# Editing a minibinder against a Nocardia NTF2 family protein

The target, a nuclear transport factor 2 family protein from Nocardia: MTIDDIVYVWICARLDADGGPVVDLFQSDPWEGDDGDGIVGRTIESWWESLSFDGITPAEPGALVDITAVDDLLRVCGYQRLNDWITRTGRSGQTVHSADGQIRIEDIR

The starting design, a 94-residue minibinder: SNPTETFTVQLRNRKNPKLQDTVWVTVDPKKGKVVEAEGKKGEEVKDVLEELLKEKGLSKSPEKMSKEEKKELMKKILKALPGFNEITLMLLPN

Here is the predicted structure of the unmutated complex.
Amino acid sequence: MTIDDIVYVWICARLDADGGPVVDLFQSDPWEGDDGDGIVGRTIESWWESLSFDGITPAEPGALVDITAVDDLLRVCGYQRLNDWITRTGRSGQTVHSADGQIRIEDIR
Amino acid sequence: SNPTETFTVQLRNRKNPKLQDTVWVTVDPKKGKVVEAEGKKGEEVKDVLEELLKEKGLSKSPEKMSKEEKKELMKKILKALPGFNEITLMLLPN
Repeated sequence: MTIDDIVYVWICARLDADGGPVVDLFQSDPWEGDDGDGIVGRTIESWWESLSFDGITPAEPGALVDITAVDDLLRVCGYQRLNDWITRTGRSGQTVHSADGQIRIEDIR
Repeated sequence: SNPTETFTVQLRNRKNPKLQDTVWVTVDPKKGKVVEAEGKKGEEVKDVLEELLKEKGLSKSPEKMSKEEKKELMKKILKALPGFNEITLMLLPN
């Protein structure tokens, strides 16, 4: 069951973007199923915030930002990822990683 | 050419995280037709959406659907695809 003080987000990470890695979060509007199975559907509403890797030190000099670095960034910013990353090629040829997430309102910076 | 709208449907199974699909849907909102539905379940999503658009009238754009209409669409997609039990609908803003 969700708690009342949660903001739900959709996480969109593009790590191979021309201007460097981009992590965009969009506010999502969840709904629960009729059978008490928790959240079964979500609509993605509007841009919520973008996360910056500033202050995140790569494990090695020159190391590429990978999906585990996104999980570290999410955690540092107060977000919890709720399901597995879906990885696909976007229509412009960029790799897109997406997942659902949440943040407690008290943890919003 | 007519203006089109593109949105994404992501499908998951709560019990089997490896079961997932992403369908890119392109719609001509003036005609109420699906121009393209790219993904493993593209034809099924296309069929459901076109049936719903006929039910609501051909001039109704997916972008202009109410929250309840979007929920109805998502429920119909899940019903047509019994291997999936979670759905996310991303409608790109204009």

The site is mostly beta strand. The binder's fourth strand pairs with the backbone of target V40, R42 and I44, while its second helix lies against target W31, near the acidic D29 and D34. Its other strands face target I86, R88 and R91.

Every structure and binding effect here is computed, so treat each as a plausible guess rather than a measurement. Each mutant is built on the working design, the best so far, and compared with it.

## 1. W24D

Binder W24, on the second strand, rests against target R88 and R91. Is W24D predicted to bind better, worse or the same?

Result: About the same, so the starting design stays. Aspartate forms a salt bridge with target R88, which may offset the lost aromatic surface.

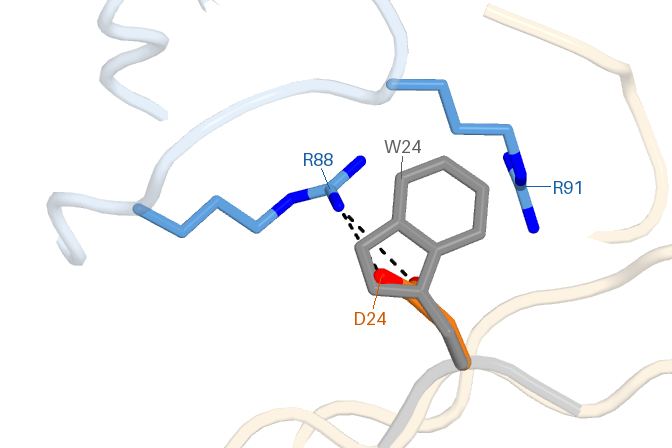
W24D beside target R88 and R91, with the old side chain gray, the new one orange and target residues blue. In every panel, a dashed line is a polar contact in that particular model; the description keeps to bonds found in a majority of the models.

## 2. K75G

Binder K75, on the second helix, lies against target W31 and forms a salt bridge with D34. Does K75G compromise predicted binding?

Result: Yes, it does. Glycine makes no lasting contact. Lysine probably suits this spot because it offers a hydrocarbon stem to the ring and a positive tip to the nearby acid.

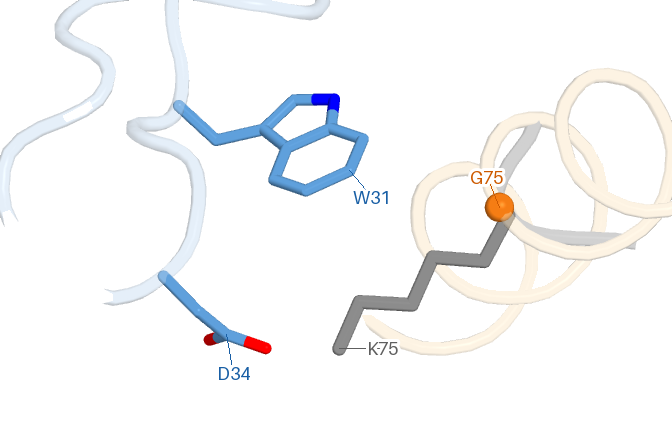
K75G with target W31 and D34.

## 3. M90Y

Binder M90, on the fourth strand, sits against target W10 and I44. M90Y: keep or toss?

Result: Keep; predicted binding improves, and this becomes the working design. Tyrosine preserves the packing and adds hydrogen bonds to target W10 and R88. A ring with a polar tip seems to suit this partly greasy, partly polar patch. Elsewhere, binder K70 gains a salt bridge to target E45, while binder Q10 and R12 lose hydrogen bonds.

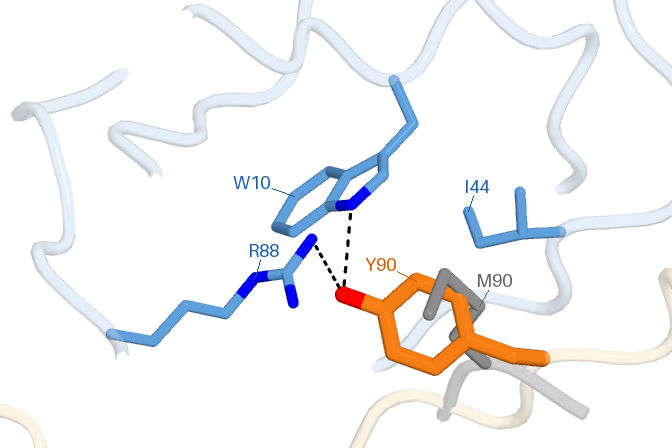
M90Y with target W10, I44 and R88.

## 4. T88W

Binder T88, also on the fourth strand, touches target R42 and I44 and hydrogen-bonds to the arginine. Should we expect T88W to bind better, worse or the same?

Result: Far worse in the prediction. Tryptophan reaches target D100 with a hydrogen bond, but binder M74 and E86 lose hold of target R42. The bulky ring probably disturbs the arrangement around that arginine.

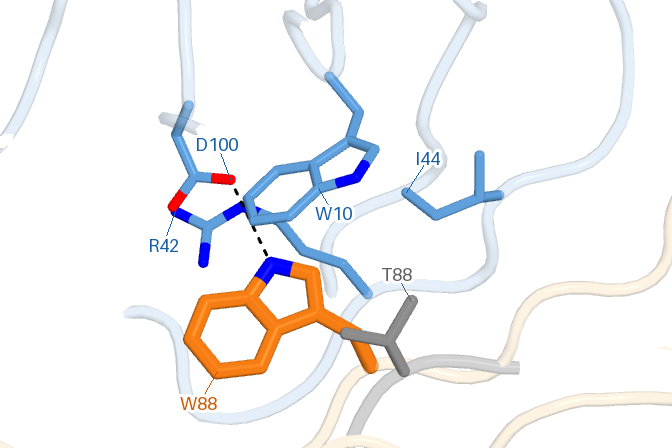
T88W with target W10, R42, I44 and D100.

## 5. Q10E+E86Y+L91I

Binder Q10, on the first strand, grazes target R88. Binder E86, on the fourth, meets target V40 and salt-bridges R42. Binder loop residue L91 touches target T43 and E45 and bonds to I44's backbone. Does Q10E+E86Y+L91I weaken modelled binding?

Result: Yes, severely. In a shifted pose, E10 hydrogen-bonds to target S98 and Y86 to target R42 and D100, but I91 makes no stable contact. Losing the salt bridge and backbone bond may outweigh the gains, though no single edit can be blamed.

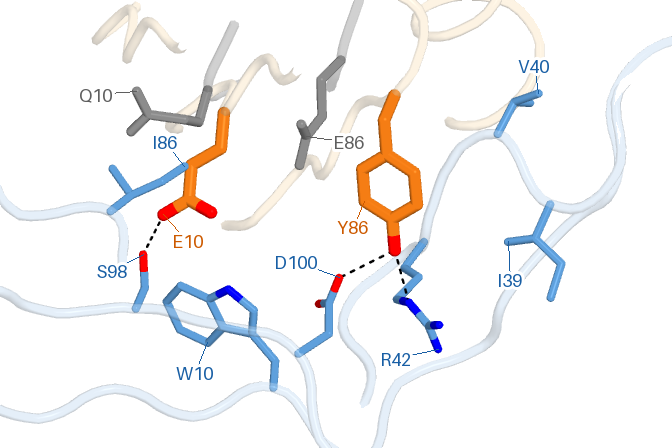
E86Y and Q10E with target W10, V40, R42, S98 and D100.

## 6. R14P

Binder R14 sits in a loop and only brushes target D37 and V40. Is R14P one to keep or toss?

Result: Toss; predicted binding is far worse. Proline has no persistent contact, and the binder shifts. Since arginine contributed little contact, proline's rigid backbone may be distorting the loop.

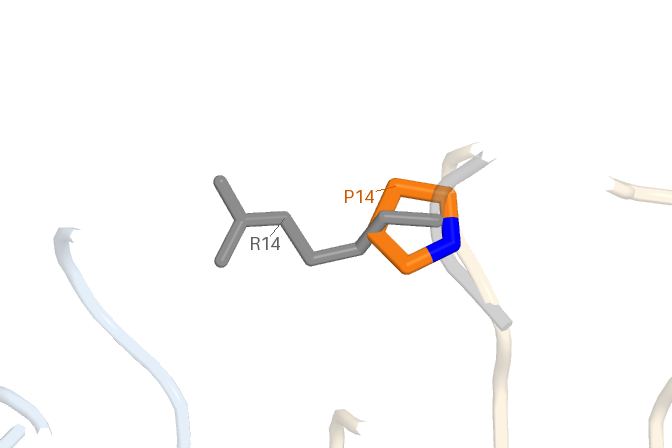
R14P, with the old binder laid onto the new pose and no target residue near enough to draw.

## 7. K75E

In the working design, binder K75 still leans on target W31. Is the charge reversal K75E predicted to be better, worse or the same?

Result: Far worse. Glutamate hardly reaches target W31, and the pose moves. Repulsion from target D34 is a plausible cause.

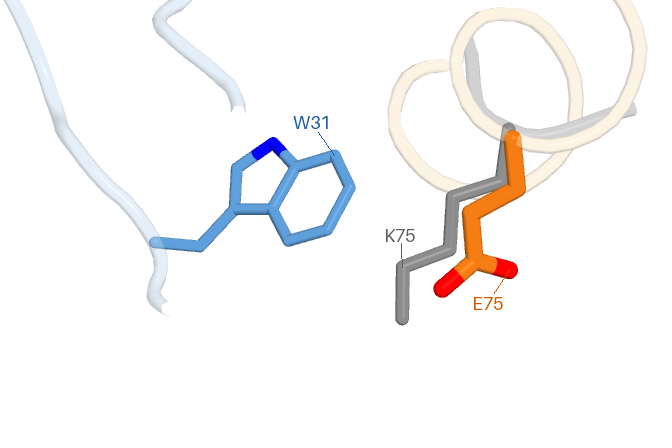
K75E beside target W31.

## 8. R14G

Binder R14, with its glancing approach to target D37 and V40, now loses its side chain. Does R14G compromise predicted binding?

Result: No, it roughly matches the working design, which stays. Glycine holds nothing, and in a shifted pose binder R12 finds a salt bridge with target D100. This suggests that R14P suffers from adding proline more than from removing arginine.

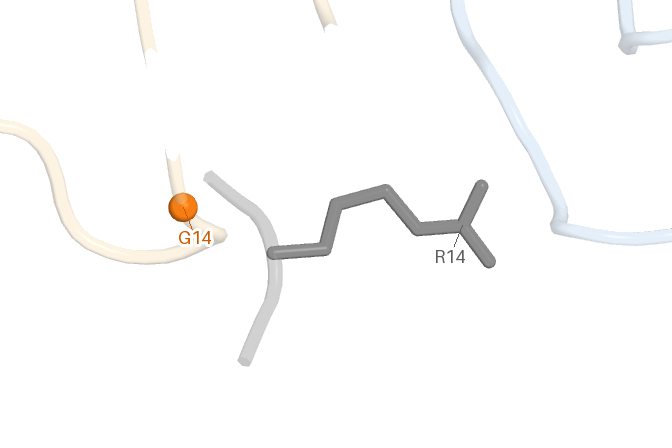
R14G, with the old binder laid onto the new pose and no target residue within drawing range.

## 9. K75V+I87Q+L91Y

Binder K75 touches target W31, and binder I87, on the fourth strand, pairs with the backbone of target V40 and R42. Binder L91 extends that pairing to target I44. K75V+I87Q+L91Y: keep or toss?

Result: Toss; modelled binding falls sharply. The binder cannot be placed reliably, so there are no contacts to explain the loss or single out an edit.

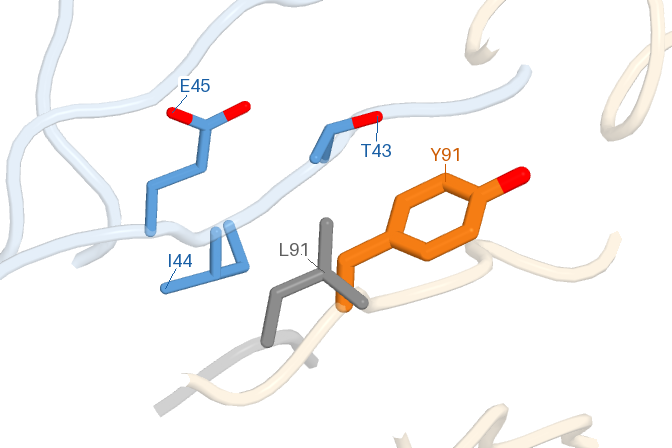
L91Y with target T43, I44 and E45, the mutant laid onto the earlier pose.

## 10. R12L+L89Q+Y90E

Binder R12, on the first strand, touches target I86. On the fourth, L89 pairs with target R42 and I44, and Y90 engages target W10, I44 and R88. Is R12L+L89Q+Y90E expected to bind better, worse or the same?

Result: About the same, so it is not carried forward. The pose shifts, L12 meets target I86 and R88, and Q89 retains the backbone pairing. E90 trades tyrosine's contacts for a salt bridge to target R88. Gains and losses may cancel.

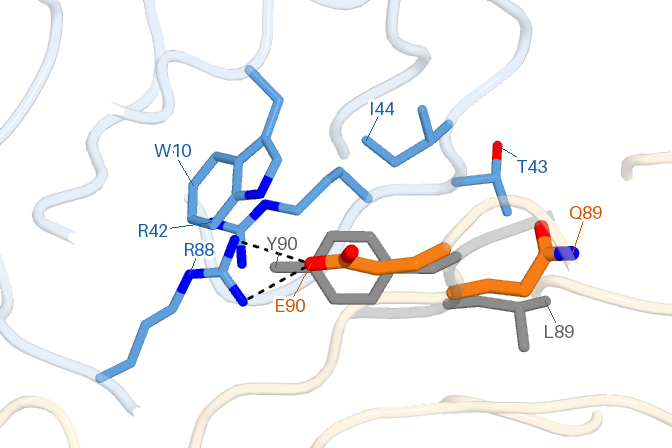
L89Q and Y90E with target W10, R42, T43, I44 and R88.

## 11. E86M

Binder E86 lies against target V40 and R42, pairing its charge with the arginine's. Does E86M hurt predicted binding?

Result: Yes, greatly. Methionine only skims target I39, V40 and R42. It has similar length but no charge, which points to the salt bridge as the important feature.

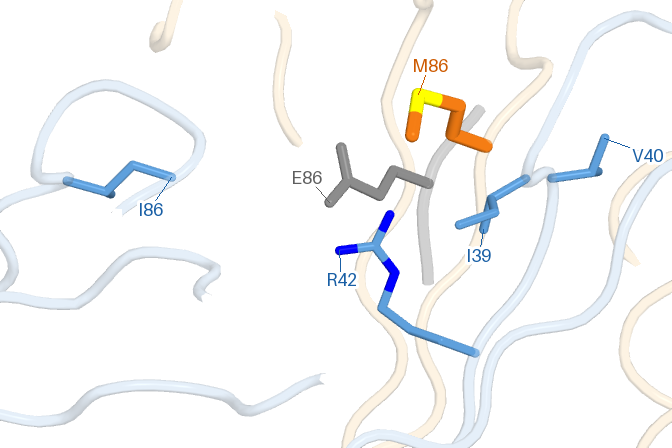
E86M with target I39, V40, R42 and I86.

## 12. E86M+I87V+L91Y

Binder E86 holds target R42, while binder I87 and L91 bond to the target strand's backbone. Keep or toss E86M+I87V+L91Y?

Result: Toss; binding is predicted to be much worse, and no trustworthy pose emerges. E86M is damaging by itself and could account for the drop, leaving the other edits hard to judge.

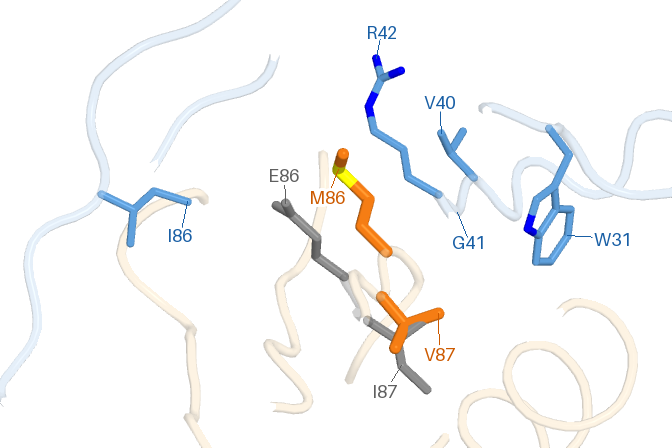
I87V and E86M with target W31, V40, G41 and R42.

## 13. K70D+L78I+L89I

On the binder's second helix, K70 salt-bridges target E45 and L78 brushes target W31. Binder L89 pairs with target R42 and I44. Is K70D+L78I+L89I better, worse or the same for modelled binding?

Result: Far worse. The pose shifts, and although I78 reaches target I39, D70 loses the salt bridge and I89 the backbone bonds. Placing an acid near target E45 and loosening the strand pairing could both contribute.

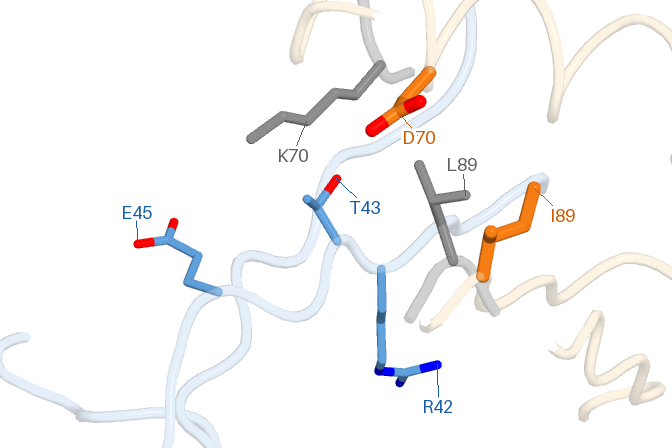
L89I and K70D with target R42, T43 and E45.

## 14. L89K+Y90D+L92K

Binder L89 pairs with the target strand, Y90 covers target W10 and I44, and binder loop residue L92 nestles against target F26, E45 and S46. Does L89K+Y90D+L92K compromise expected binding?

Result: Yes, badly. With no dependable pose, contacts cannot say why. Putting charges on a stretch that faces several greasy target residues is one possible cause.

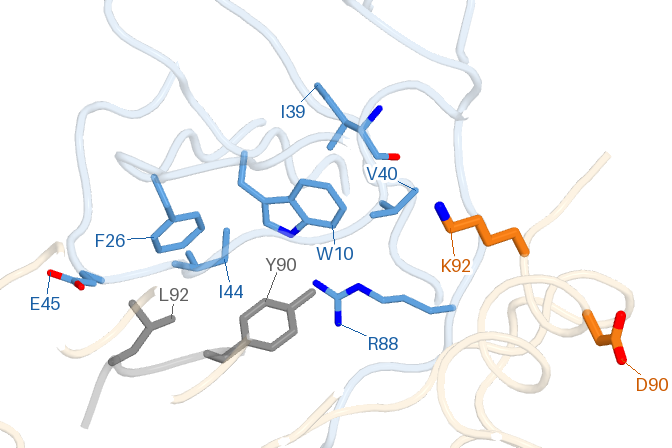
L92K and Y90D with target W10, F26, I44, E45 and R88, the mutant laid onto the earlier pose.

## 15. Q20I+K70R+M74F

Binder Q20, on the second strand, hydrogen-bonds to the backbone of target T87. On the helix, K70 pairs with target E45, and M74 sits against target W31 and R42. Q20I+K70R+M74F: keep or toss?

Result: Toss; predicted binding drops steeply. R70 keeps the salt bridge, F74 adds target G41, and I20 swaps its hydrogen bond for contact with target I86. Binder E86 loses its packing against target V40 and R42, perhaps crowded by the new ring, though that edit is not tested alone.

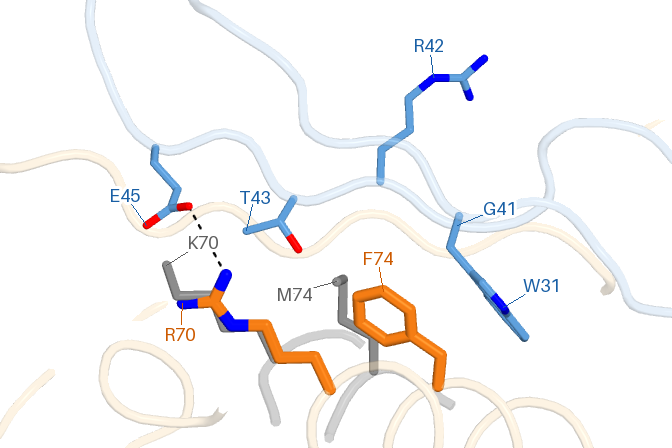
M74F and K70R with target W31, G41, R42, T43 and E45.

## 16. K67N

Binder K67, on the second helix, lies alongside target D29 in a salt bridge. Is K67N predicted to bind better, worse or the same?

Result: Far worse. Asparagine makes only faint contact with target D29, T43 and E45. The binder shifts, and its K70 lets go of target E45. Lysine's reach and charge probably help anchor the helix.

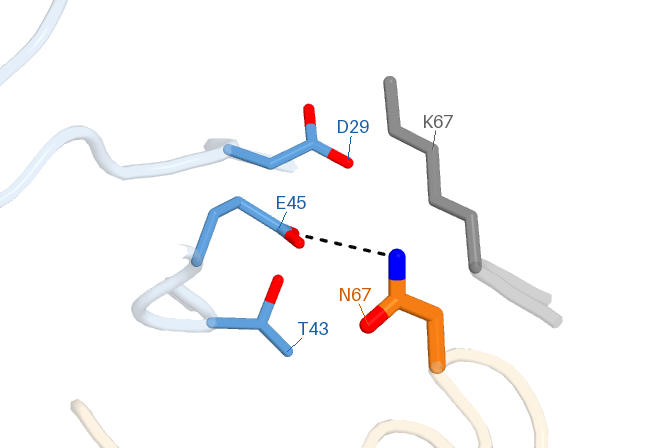
K67N with target D29, T43 and E45.

## 17. R12L+K18E+W24Y

Binder R12 touches target I86, binder K18 sits in a loop with no regular partner, and binder W24 rests on target R91. Does R12L+K18E+W24Y compromise predicted binding?

Result: No, it is an improvement and becomes the working design. L12 keeps contact with target I86, E18 stays free, and Y24 only grazes target R91. The new hydrogen bonds lie elsewhere, from binder Q10 to target R88 and from binder R14 to the backbone of target D84. Leucine may suit the greasy target I86 and let its neighbours settle, but the credit belongs to the edits as a set.

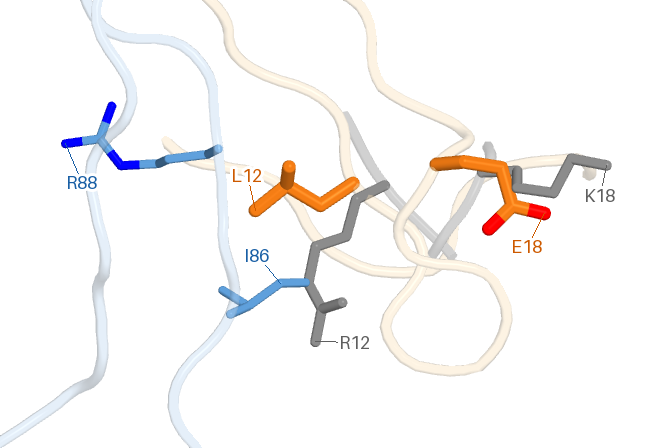
R12L and K18E with target I86 and R88.

## 18. Y24D+K75L+T88Q

Binder Y24 skims target R91, K75 leans on target W31, and T88 touches target I44 and hydrogen-bonds to R42. Y24D+K75L+T88Q: keep or toss?

Result: Toss; computed binding is far worse. D24 and L75 keep similar contacts. Like tryptophan earlier, Q88 bonds to target D100 instead of R42, and binder M74 loses that arginine too. The echo makes position 88 a suspect, though losing K75 may also matter.

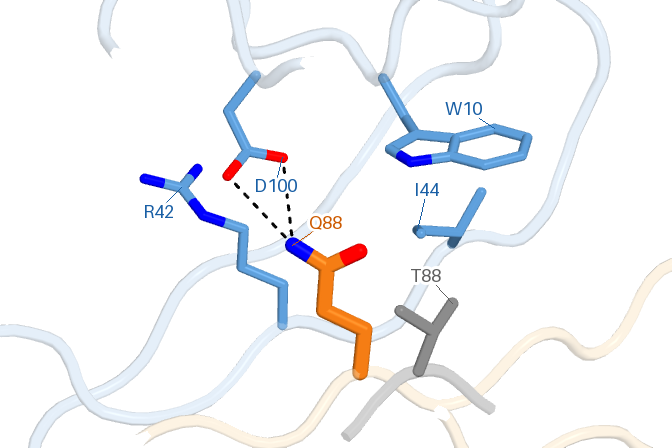
T88Q with target W10, R42, I44 and D100.

## 19. R14F+Q20R+L92I

Binder R14 now touches target I86 and bonds to D84's backbone. Binder Q20 bonds to the backbone of target T87 and T89, and binder L92 contacts target F26, I44, E45 and S46. Is R14F+Q20R+L92I expected to bind better, worse or the same?

Result: Worse. F14 merely brushes target D37 and V40, R20 retains only target T87, and I92 loses target S46. Thinner hydrogen bonding to the target's backbone is a likely reason, but the edits cannot be separated.

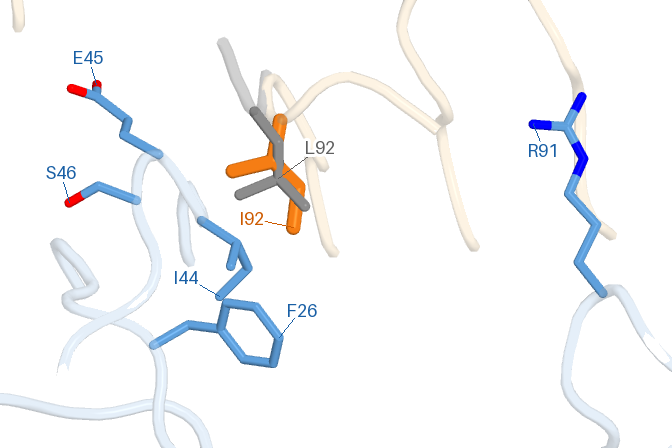
L92I with target F26, I44, E45 and S46.

## What this target wants

The best design comes from mutant 17 and carries R12L+K18E+W24Y+M90Y. It is predicted to bind far better than the start, with a confidently modelled interface.

Its sequence: SNPTETFTVQLLNRKNPELQDTVYVTVDPKKGKVVEAEGKKGEEVKDVLEELLKEKGLSKSPEKMSKEEKKELMKKILKALPGFNEITLYLLPN

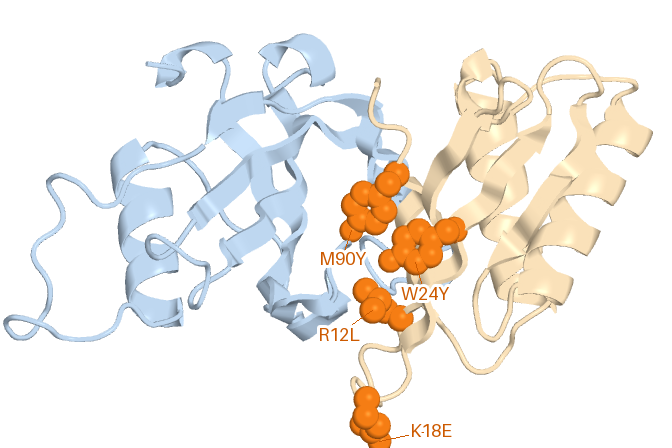
The final complex, with the target pale blue, the binder pale orange and side chains that differ from the start as orange spheres.

The predictions favor unbroken backbone pairing between binder positions 87, 89 and 91 and target V40, R42 and I44. Along that strand, they favor glutamate at 86 and the small, polar threonine at 88, both holding target R42. Tyrosine at 90 improves on methionine against target W10, I44 and R88, although glutamate is tolerated in one combination. Leucines at 91 and 92 extend the packing, but neither is tested alone.

On the binder's helix, the favored side chains are long and positive: K67 for target D29, K70 for target E45, and K75 beside M74 over target W31. The evidence is clearest for 67 and 75. Across the site, the best design puts leucine at binder 12 against target I86 and uses binder Q10, R14 and Q20 to hydrogen-bond to the target's backbone. Binder position 24 appears forgiving.

The predictions argue against removing the acid at binder 86, enlarging 88, replacing the lysines at 67 or 75, or putting proline at 14. Several mutants gain new contacts and still lose predicted binding, so protect the strand pairing and the grip on target R42 before reaching for more.